Editing a minibinder against a Haladaptatus cupin protein

The target is a cupin domain-containing protein from an unclassified Haladaptatus.

Target sequence: MTETPVPLVRRAADIEYEPVGAAEGMQKGVLLSEDQGAPHFAIRRFVLDPGASVPKHTNEVEHEQYVLAGEYTVGIGDEEYTVSAGDSLLIPAGVVHWYLNESDEEGSFLCAVPNGDNAIELVE

Starting binder sequence: QYIPSEEEKKFARLERLFINAEKKIKERLKRAGGSKARLTKEEAKLIKELLRIHKELRGEFEYYGKNNKKLLYAYRRARFRLQLILDKYERQ

Backbone model:
């Protein structure tokens, strides 16, 4: 017997944000994932404080992102991109990337990632 | 009226060293042909020393920066940019 998926609305106030240990000034909130019954991918929201930085790293799965607020720099492979609210990003699996919020304002983005191993692998 | 502590003055001087090093090295690299340029031995040594100082004093940067967010952000930004320069221009 196949169980029917259970609908869910998570309220913004119920999302717990945690510092990302590898970063300075970045917080992560898991909005929906396998823990909430989502079978294929997770949606996370990341917050970049003013001056936040995330060192060069890779992930084993691709990350698809949508910028919610602010303006900040993302390194992807050998290129740098200034991104702002409304921009979309694809970070392929295994590609080195980093973040730097050079502004005095908070940045934030949504990140969709396939279910599975989401370990961050630091470079250097 | 804000009057910085002696510790804040010390870390503001370090901020200036990071920012000045980044600026001077970037300008030299641009004149030397951009991505084809290499760091001089002196430039690489300076960057490595500044990154080491930041790593050793990270707690102090965070502590003294709590009352001066611009100082804290300047250290984080300049340290990160120097690391990017070292990575890109130290290797062939």
């Amino acid at each position: 017997m196949t169980e029917t998926p259970v609908p869910l609305v998570r309220r913004a106030a119920d999302i717990e944000y945690e510092p990302v240990g590898a970063a300075e000034g970045m917080q992560k909130g898991v909005l929906l994932s396998e823990d909430q019954g989502a079978p294929h991918f997770a949606i996370r929201r990341f917050v970049l404080d003013p001056g936040a930085s995330v060192p060069k790293h890779t992930n084993e799965v691709e990350h698809e992102q949508y910028v919610l607020a602010g303006e900040y720099t993302v390194g992807i492979g050998d290129e740098e991109y200034t991104v702002s609210a409304g921009d979309s990003l694809l970070i392929p699996a295994g590609v080195v990337h980093w973040y730097l919020n050079e502004s005095d304002e908070e940045g934030s983005f949504l990140c969709a990632v396939p279910n599975g191993d989401n370990a961050i692998e630091l470079v250097e | 009226q804000y009057i910085p502590s002696e510790e804040e003055k010390k870390f503001a001087r370090l901020e200036r060293l990071f920012i000045n090093a980044e600026k001077k090295i970037k300008e030299r690299l641009k004149r030397a042909g951009g991505s084809k340029a290499r760091l001089t031995k002196e430039e690489a040594k300076l960057i490595k020393e500044l990154l080491r100082i930041h790593k050793e004093l990270r707690g102090e940067f965070e502590y003294y920066g709590k009352n001066n967010k611009k100082l804290l952000y300047a250290y984080r930004r300049a340290r990160f940019r120097l690391q990017l320069i070292l990575d890109k221009y130290e290797r062939q």

Every structure and binding effect described here is predicted by computation rather than measured.

We begin with R76Q and F80M in the binder's third helix. R76 forms a salt bridge with target E24, while F80 rests against target S53, V54, P55, W98 and L100. This candidate is expected to be a much weaker binder than the start, which remains the current lead. No reliable complex emerges, perhaps because a charge pair and a flat packing surface disappear together.

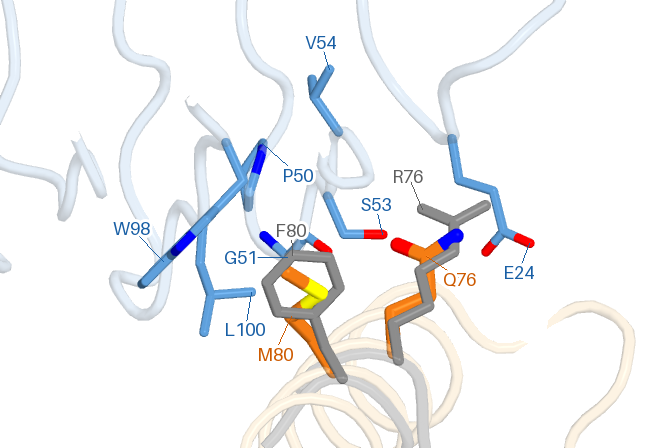
F80M and R76Q, with old side chains in gray, new ones in orange and target residues, including E24, W98 and L100, in blue. Only one of the repeated predictions is pictured each time, with dashes for its possible hydrogen bonds; some don't hold up in repeat predictions, and the text doesn't count them.

Next come Y73F, F80Q, D87E and R91Q. Y73 touches target P50 and G51, F80 covers the target's W98 patch, D87 pairs with target K56, and R91 grazes target E124. A much weaker binder is expected. Its placement is uncertain, and flexible, polar glutamine may be a poor substitute for a ring on that largely nonpolar patch.

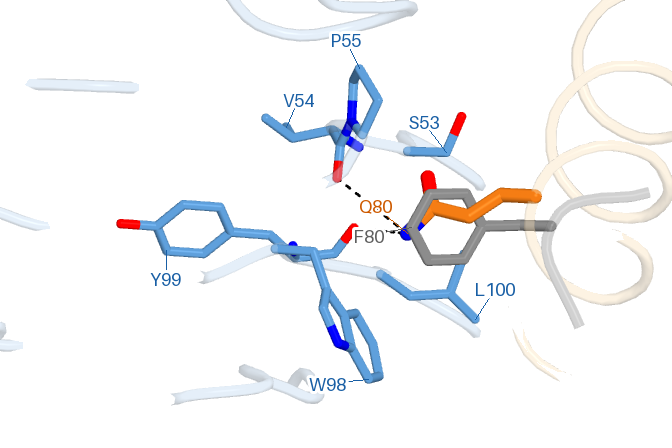
F80Q beside target S53, W98 and L100.

Y73N, R76H and D87K alter the partners of target P50, E24 and K56, respectively. This too is expected to be a much weaker binder, and it finds no dependable position. The new lysine could repel target K56, though any of the edits may contribute.

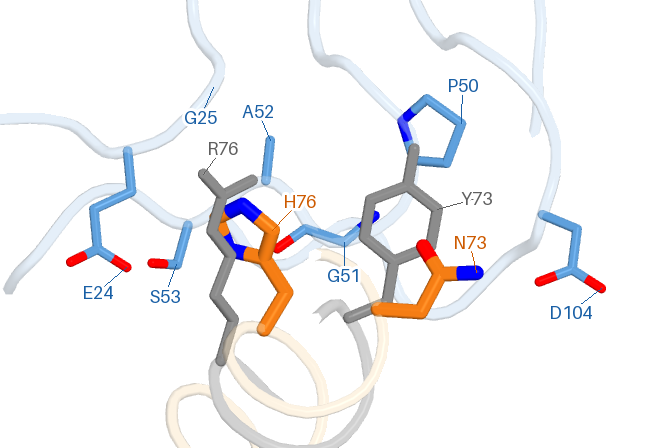
R76H and Y73N, overlaid on the earlier pose, near target E24, P50 and G51.

E15M, in the first helix, and Q92R, at the chain's end, change residues with no lasting target contact. The candidate is expected to be a stronger binder and becomes the current lead. Neither new residue engages the target, so any effect is probably indirect. Binder H54 gains a hydrogen bond to target E24, and binder Y73 leaves target G51. Binder R76 trades its salt bridge for packing against target G51 and a hydrogen bond to the backbone of target P50.

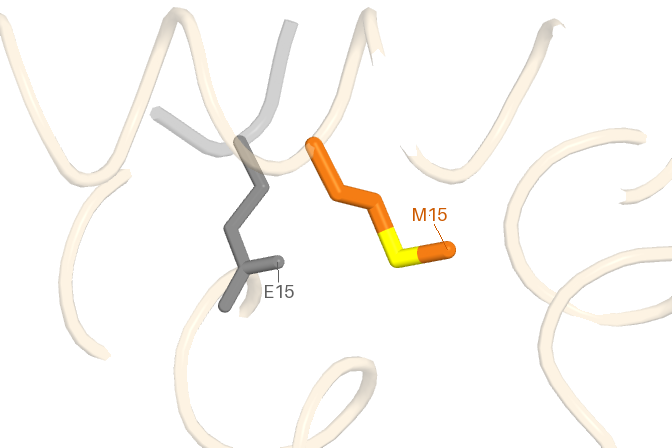
E15M, with no target residue close enough to draw.

Y73M, R77S and L84V all lie in the third helix. Y73 touches target P50, R77 meets target E102 and pairs with D104, and L84 leans on target W98. We expect a much weaker binder. The complex is poorly defined, plausibly because serine gives up the charge and valine has less reach than leucine.

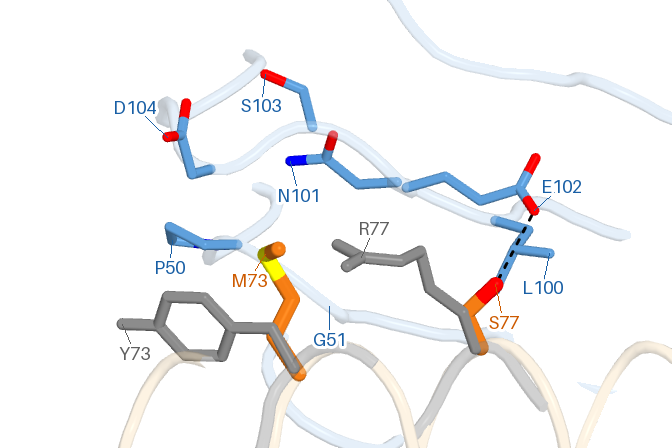
Y73M and R77S near target P50, E102 and D104.

Y73A alone removes the ring lying against target P50. The result is expected to be a stronger binder and is carried forward. Alanine still touches that proline, suggesting that a methyl group suffices and may fit more easily.

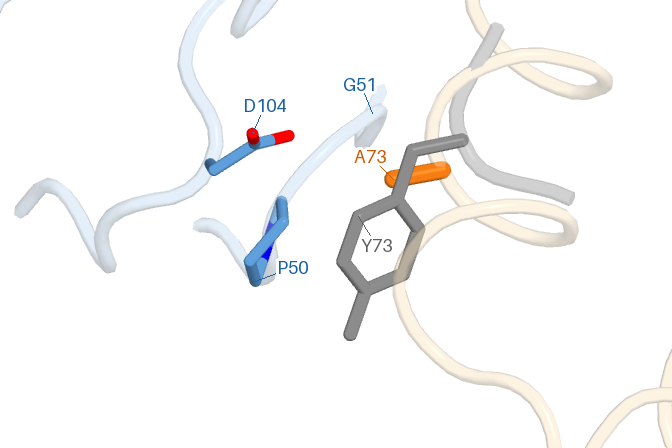
Y73A beside target P50, G51 and D104.

Consider R58S, A73S, R76K and F80L. R58, in the second helix, holds target E24 and the backbone of A23. A73 and R76 meet the target's P50 turn, and F80 covers its W98 patch. The expectation is a much weaker binder. With no trustworthy complex, we can only suspect that losing arginine hydrogen bonds and the flat ring is costly.

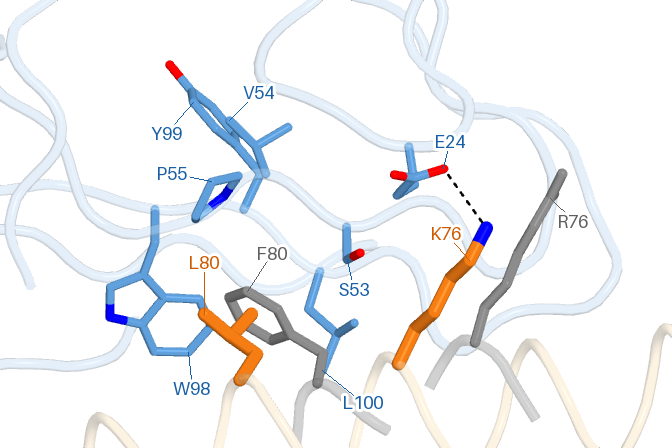
F80L and R76K near target E24, S53, W98 and L100.

K66A changes a second-helix residue with no regular target partner, while R79M, in the third helix, replaces one that pairs with target E24 and hydrogen-bonds to target S53. Together they are expected to give a much weaker binder. Neither new residue holds the target. Methionine's lack of a charge and of hydrogen-bond donors is the likely problem.

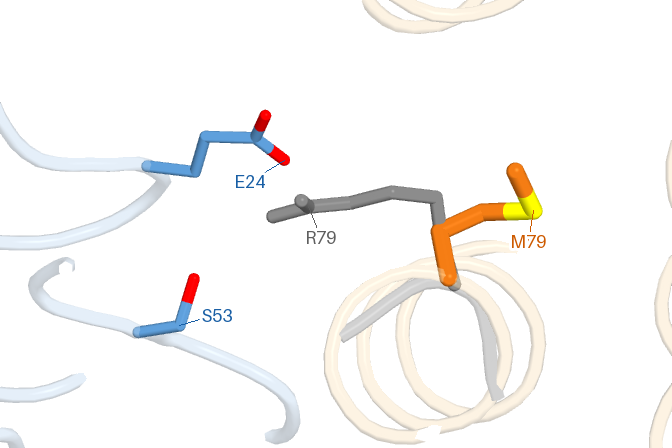
R79M beside target E24 and S53.

R79I replaces the same partner of target E24 and S53, accompanied by Y89D, off the interface in the same helix. Again a much weaker binder is expected. Neither new side chain keeps a target contact, and binder R91 now approaches the similarly charged target K56. Lost attraction and added repulsion may both matter.

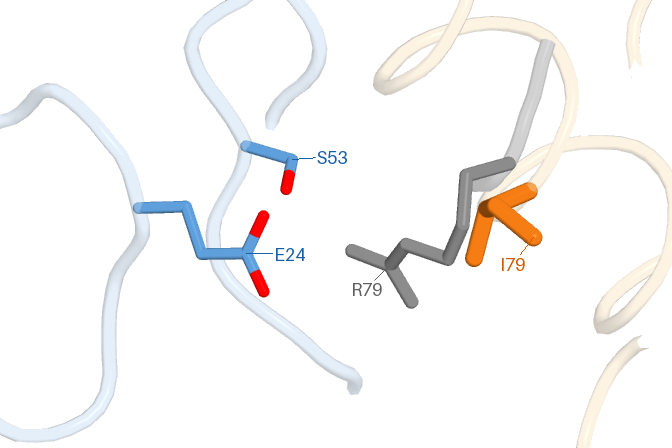
R79I beside target E24 and S53.

K70E, R76H, R77K and R81A run along the third helix. K70 brushes target D104, R76 meets target P50 and G51, and R77 touches target E102. R81 pairs with target E80 and E102 while lying on L100. This candidate is expected to be a much weaker binder. It cannot be placed reliably, which is consistent with removing positive charge opposite an acidic surface.

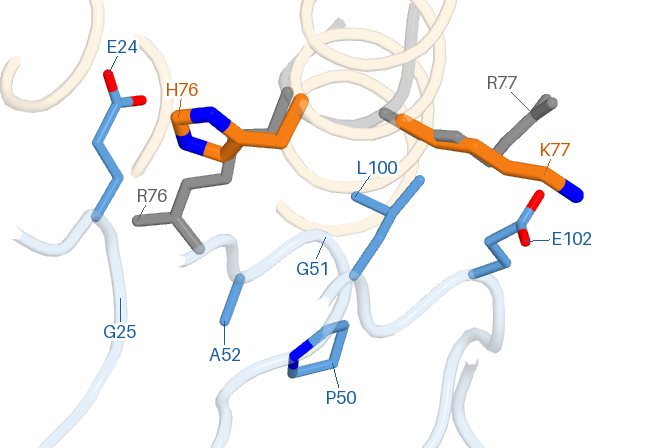
R77K and R76H, overlaid on the earlier pose, near target E24, P50 and E102.

Now R79M appears by itself, replacing the arginine linked to target E24 and S53. This edit alone is expected to make a much weaker binder, with no convincing bound arrangement. Methionine is long and flexible too, so arginine's charged, hydrogen-bonding tip is probably what this site needs.

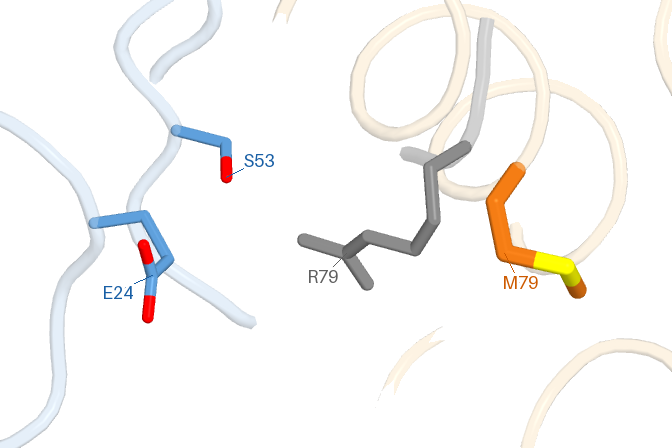
The single edit R79M near target E24 and S53.

In H54R, R58K, R77H and D87E, the old H54 and R58 both engage target E24, R77 touches target E102, and D87 pairs with target K56. The combination is expected to be a much weaker binder. H77 and E87 preserve their contacts, and binder K69 and K70 settle against target P50 and D104, but R54 and K58 disengage. Losing their grip on the target's E24 loop may outweigh the gains: positive charge probably helps most when well positioned.

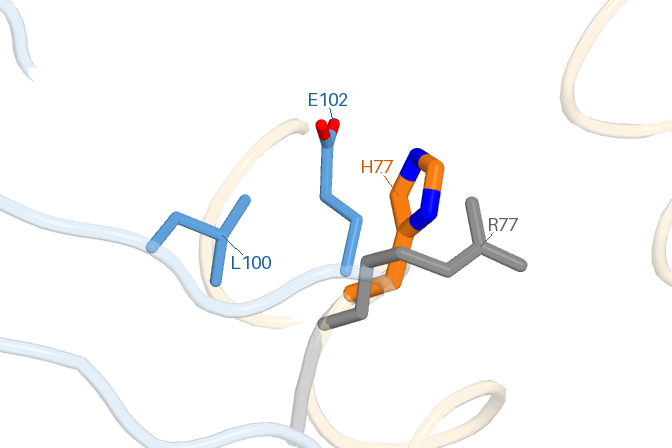
R77H beside target L100 and E102.

R76Q changes the residue bonded to the target's P50 backbone, and R81K the partner of target E80 and E102. We expect a much weaker binder, and no clear docking emerges. Lysine keeps the charge but may not span both acids as arginine's forked tip can, although R76Q could equally be responsible.

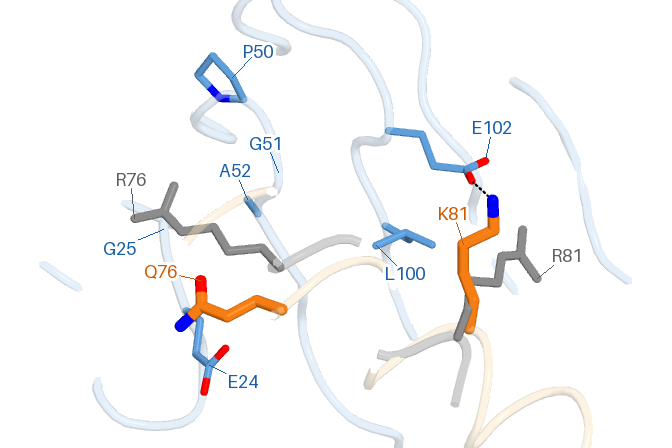
R81K and R76Q near target P50, L100 and E102.

N20E, E22Y and R31K alter first-helix residues without persistent target contacts. This candidate is expected to be a stronger binder and takes over as the current lead. The replacements also stay off the interface, so contacts do not explain the gain.

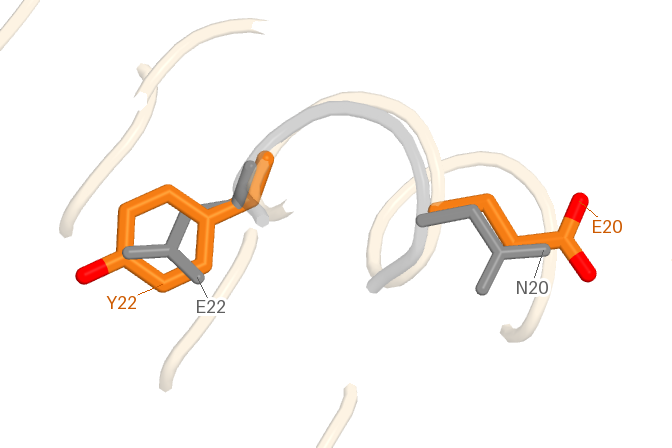
N20E and E22Y, with no target residue near enough to show.

A12Y, L17K and I47V change noncontacting positions in the first two helices, while R58I replaces the arginine holding target A23 and E24. A stronger binder is expected, and all these edits are kept. I58 retains only packing against target E24, while binder R76 regains its salt bridge to that residue. This may compensate, but no single edit can be credited.

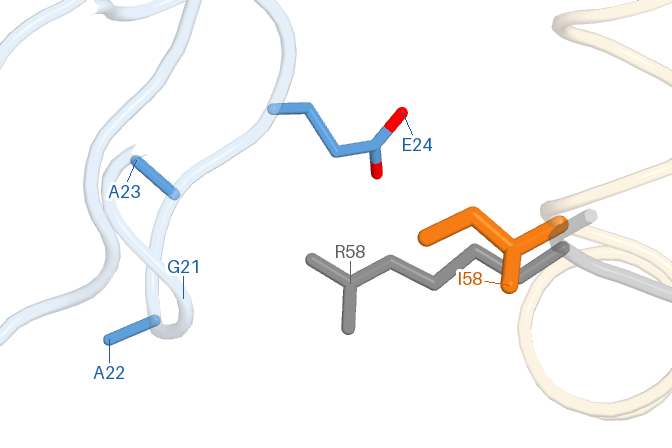
R58I beside target G21, A22, A23 and E24.

Next are H54S, I58L and R77G. H54 and I58 contact target E24, while R77 engages target E102, the S103 backbone and D104. The candidate is expected to be a weaker binder. S54 loses the hydrogen bond, L58 only skims target E24, and G77 just brushes target L100. Binder E62 also nears the like charge of target E24. Lost polar contacts probably hurt, and glycine may loosen the helix.

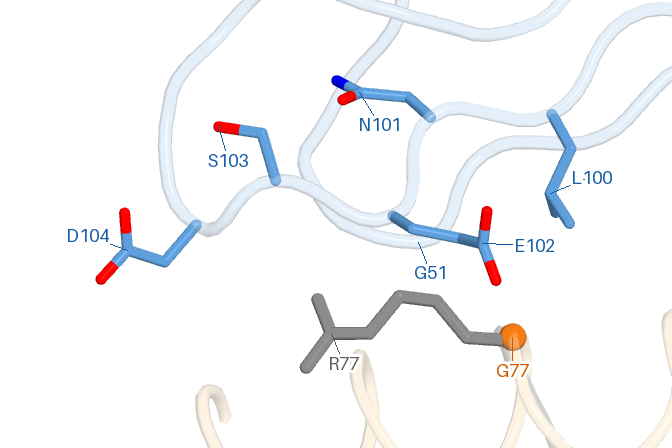
R77G near target L100, E102, S103 and D104.

I58L, R77E and R79I change I58's packing on target E24, R77's pairing with target D104, and R79's links to target E24 and S53. Here a much weaker binder is expected, with no well-defined complex. Glutamate facing acidic residues likely compounds the loss of binder R79.

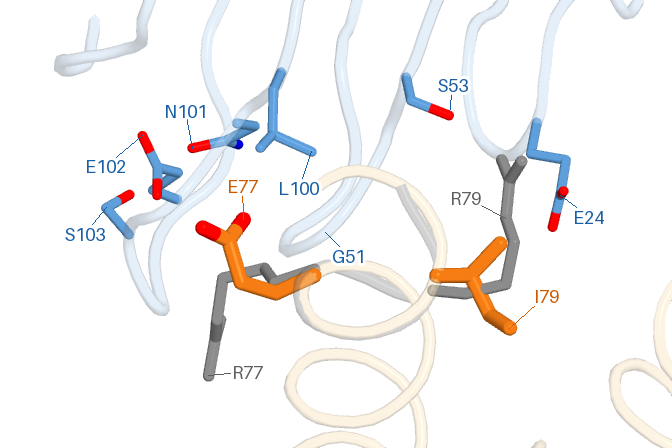
R77E and R79I, overlaid on the earlier pose, near target E24, S53 and E102.

With L57H, I58R, A73Y and R91K, the old I58 touches target E24 and A73 touches target P50, while L57 and R91 lack stable partners. The outcome is expected to be a weaker binder. R58 restores its salt bridge to target E24, but binder R76 exchanges its own for a bond to the target's P50 backbone, and binder E62 approaches target E24. Y73 still meets the proline. Undoing the favorable Y73A is a plausible contributor.

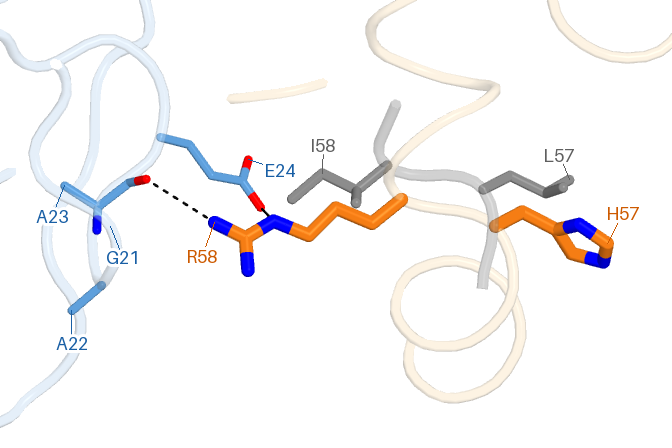
I58R and L57H near target G21, A23 and E24.

I58R and F80H replace the isoleucine against target E24 and the ring on the target's W98 patch. This candidate is expected to be a stronger binder and becomes the current lead. R58 pairs with target E24 and hydrogen-bonds to the backbones of target G21 and A23, while binder R76 keeps its salt bridge and adds packing there. H80 leaves target V54 and P55 but stays on S53, W98 and L100, adding a hydrogen bond to S53. Histidine may suit this patch by combining polarity with the flat ring that methionine, glutamine and leucine lack, though the two edits are not separated.

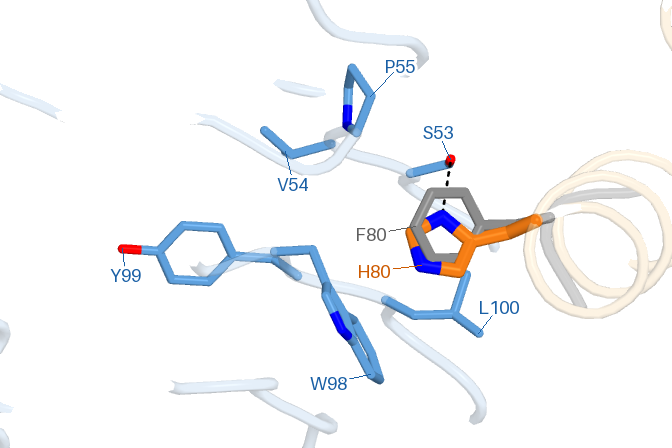
F80H beside target S53, W98 and L100.

That candidate is the best overall and is expected to be a much stronger binder than the start. It carries A12Y, E15M, L17K, N20E, E22Y, R31K, I47V, Y73A, F80H and Q92R, with arginine restored at position 58.

Final binder sequence: QYIPSEEEKKFYRLMRKFIEAYKKIKERLKKAGGSKARLTKEEAKLVKELLRIHKELRGEFEYYGKNNKKLLAAYRRARHRLQLILDKYERR

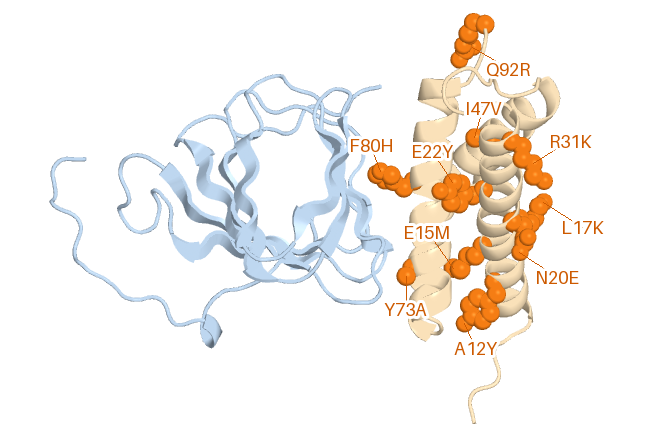
The final complex, with the target pale blue, the binder pale orange and side chains that differ from the start as orange spheres.

For this target, the predictions favor an arginine-rich helix facing its acidic residues. Binder R79, linking target E24 and S53, has the clearest support, and binder H54, R58 and R76 surround the same glutamate, although position 58 also accommodates isoleucine. Binder R77 and R81 serve the target's E80, E102 and D104, while an acid at binder position 87 meets target K56. For packing, the predictions favor small alanine at binder position 73, a flat ring at 80, with histidine in the best design, and leucine at 84.

They disfavor a nonpolar residue at binder position 79 and, on the less direct evidence of combined edits, losing the ring at 80 or replacing the arginines at 76, 77 and 81, even with lysine. Edits away from the interface can also improve predicted binding, for reasons the contacts leave open.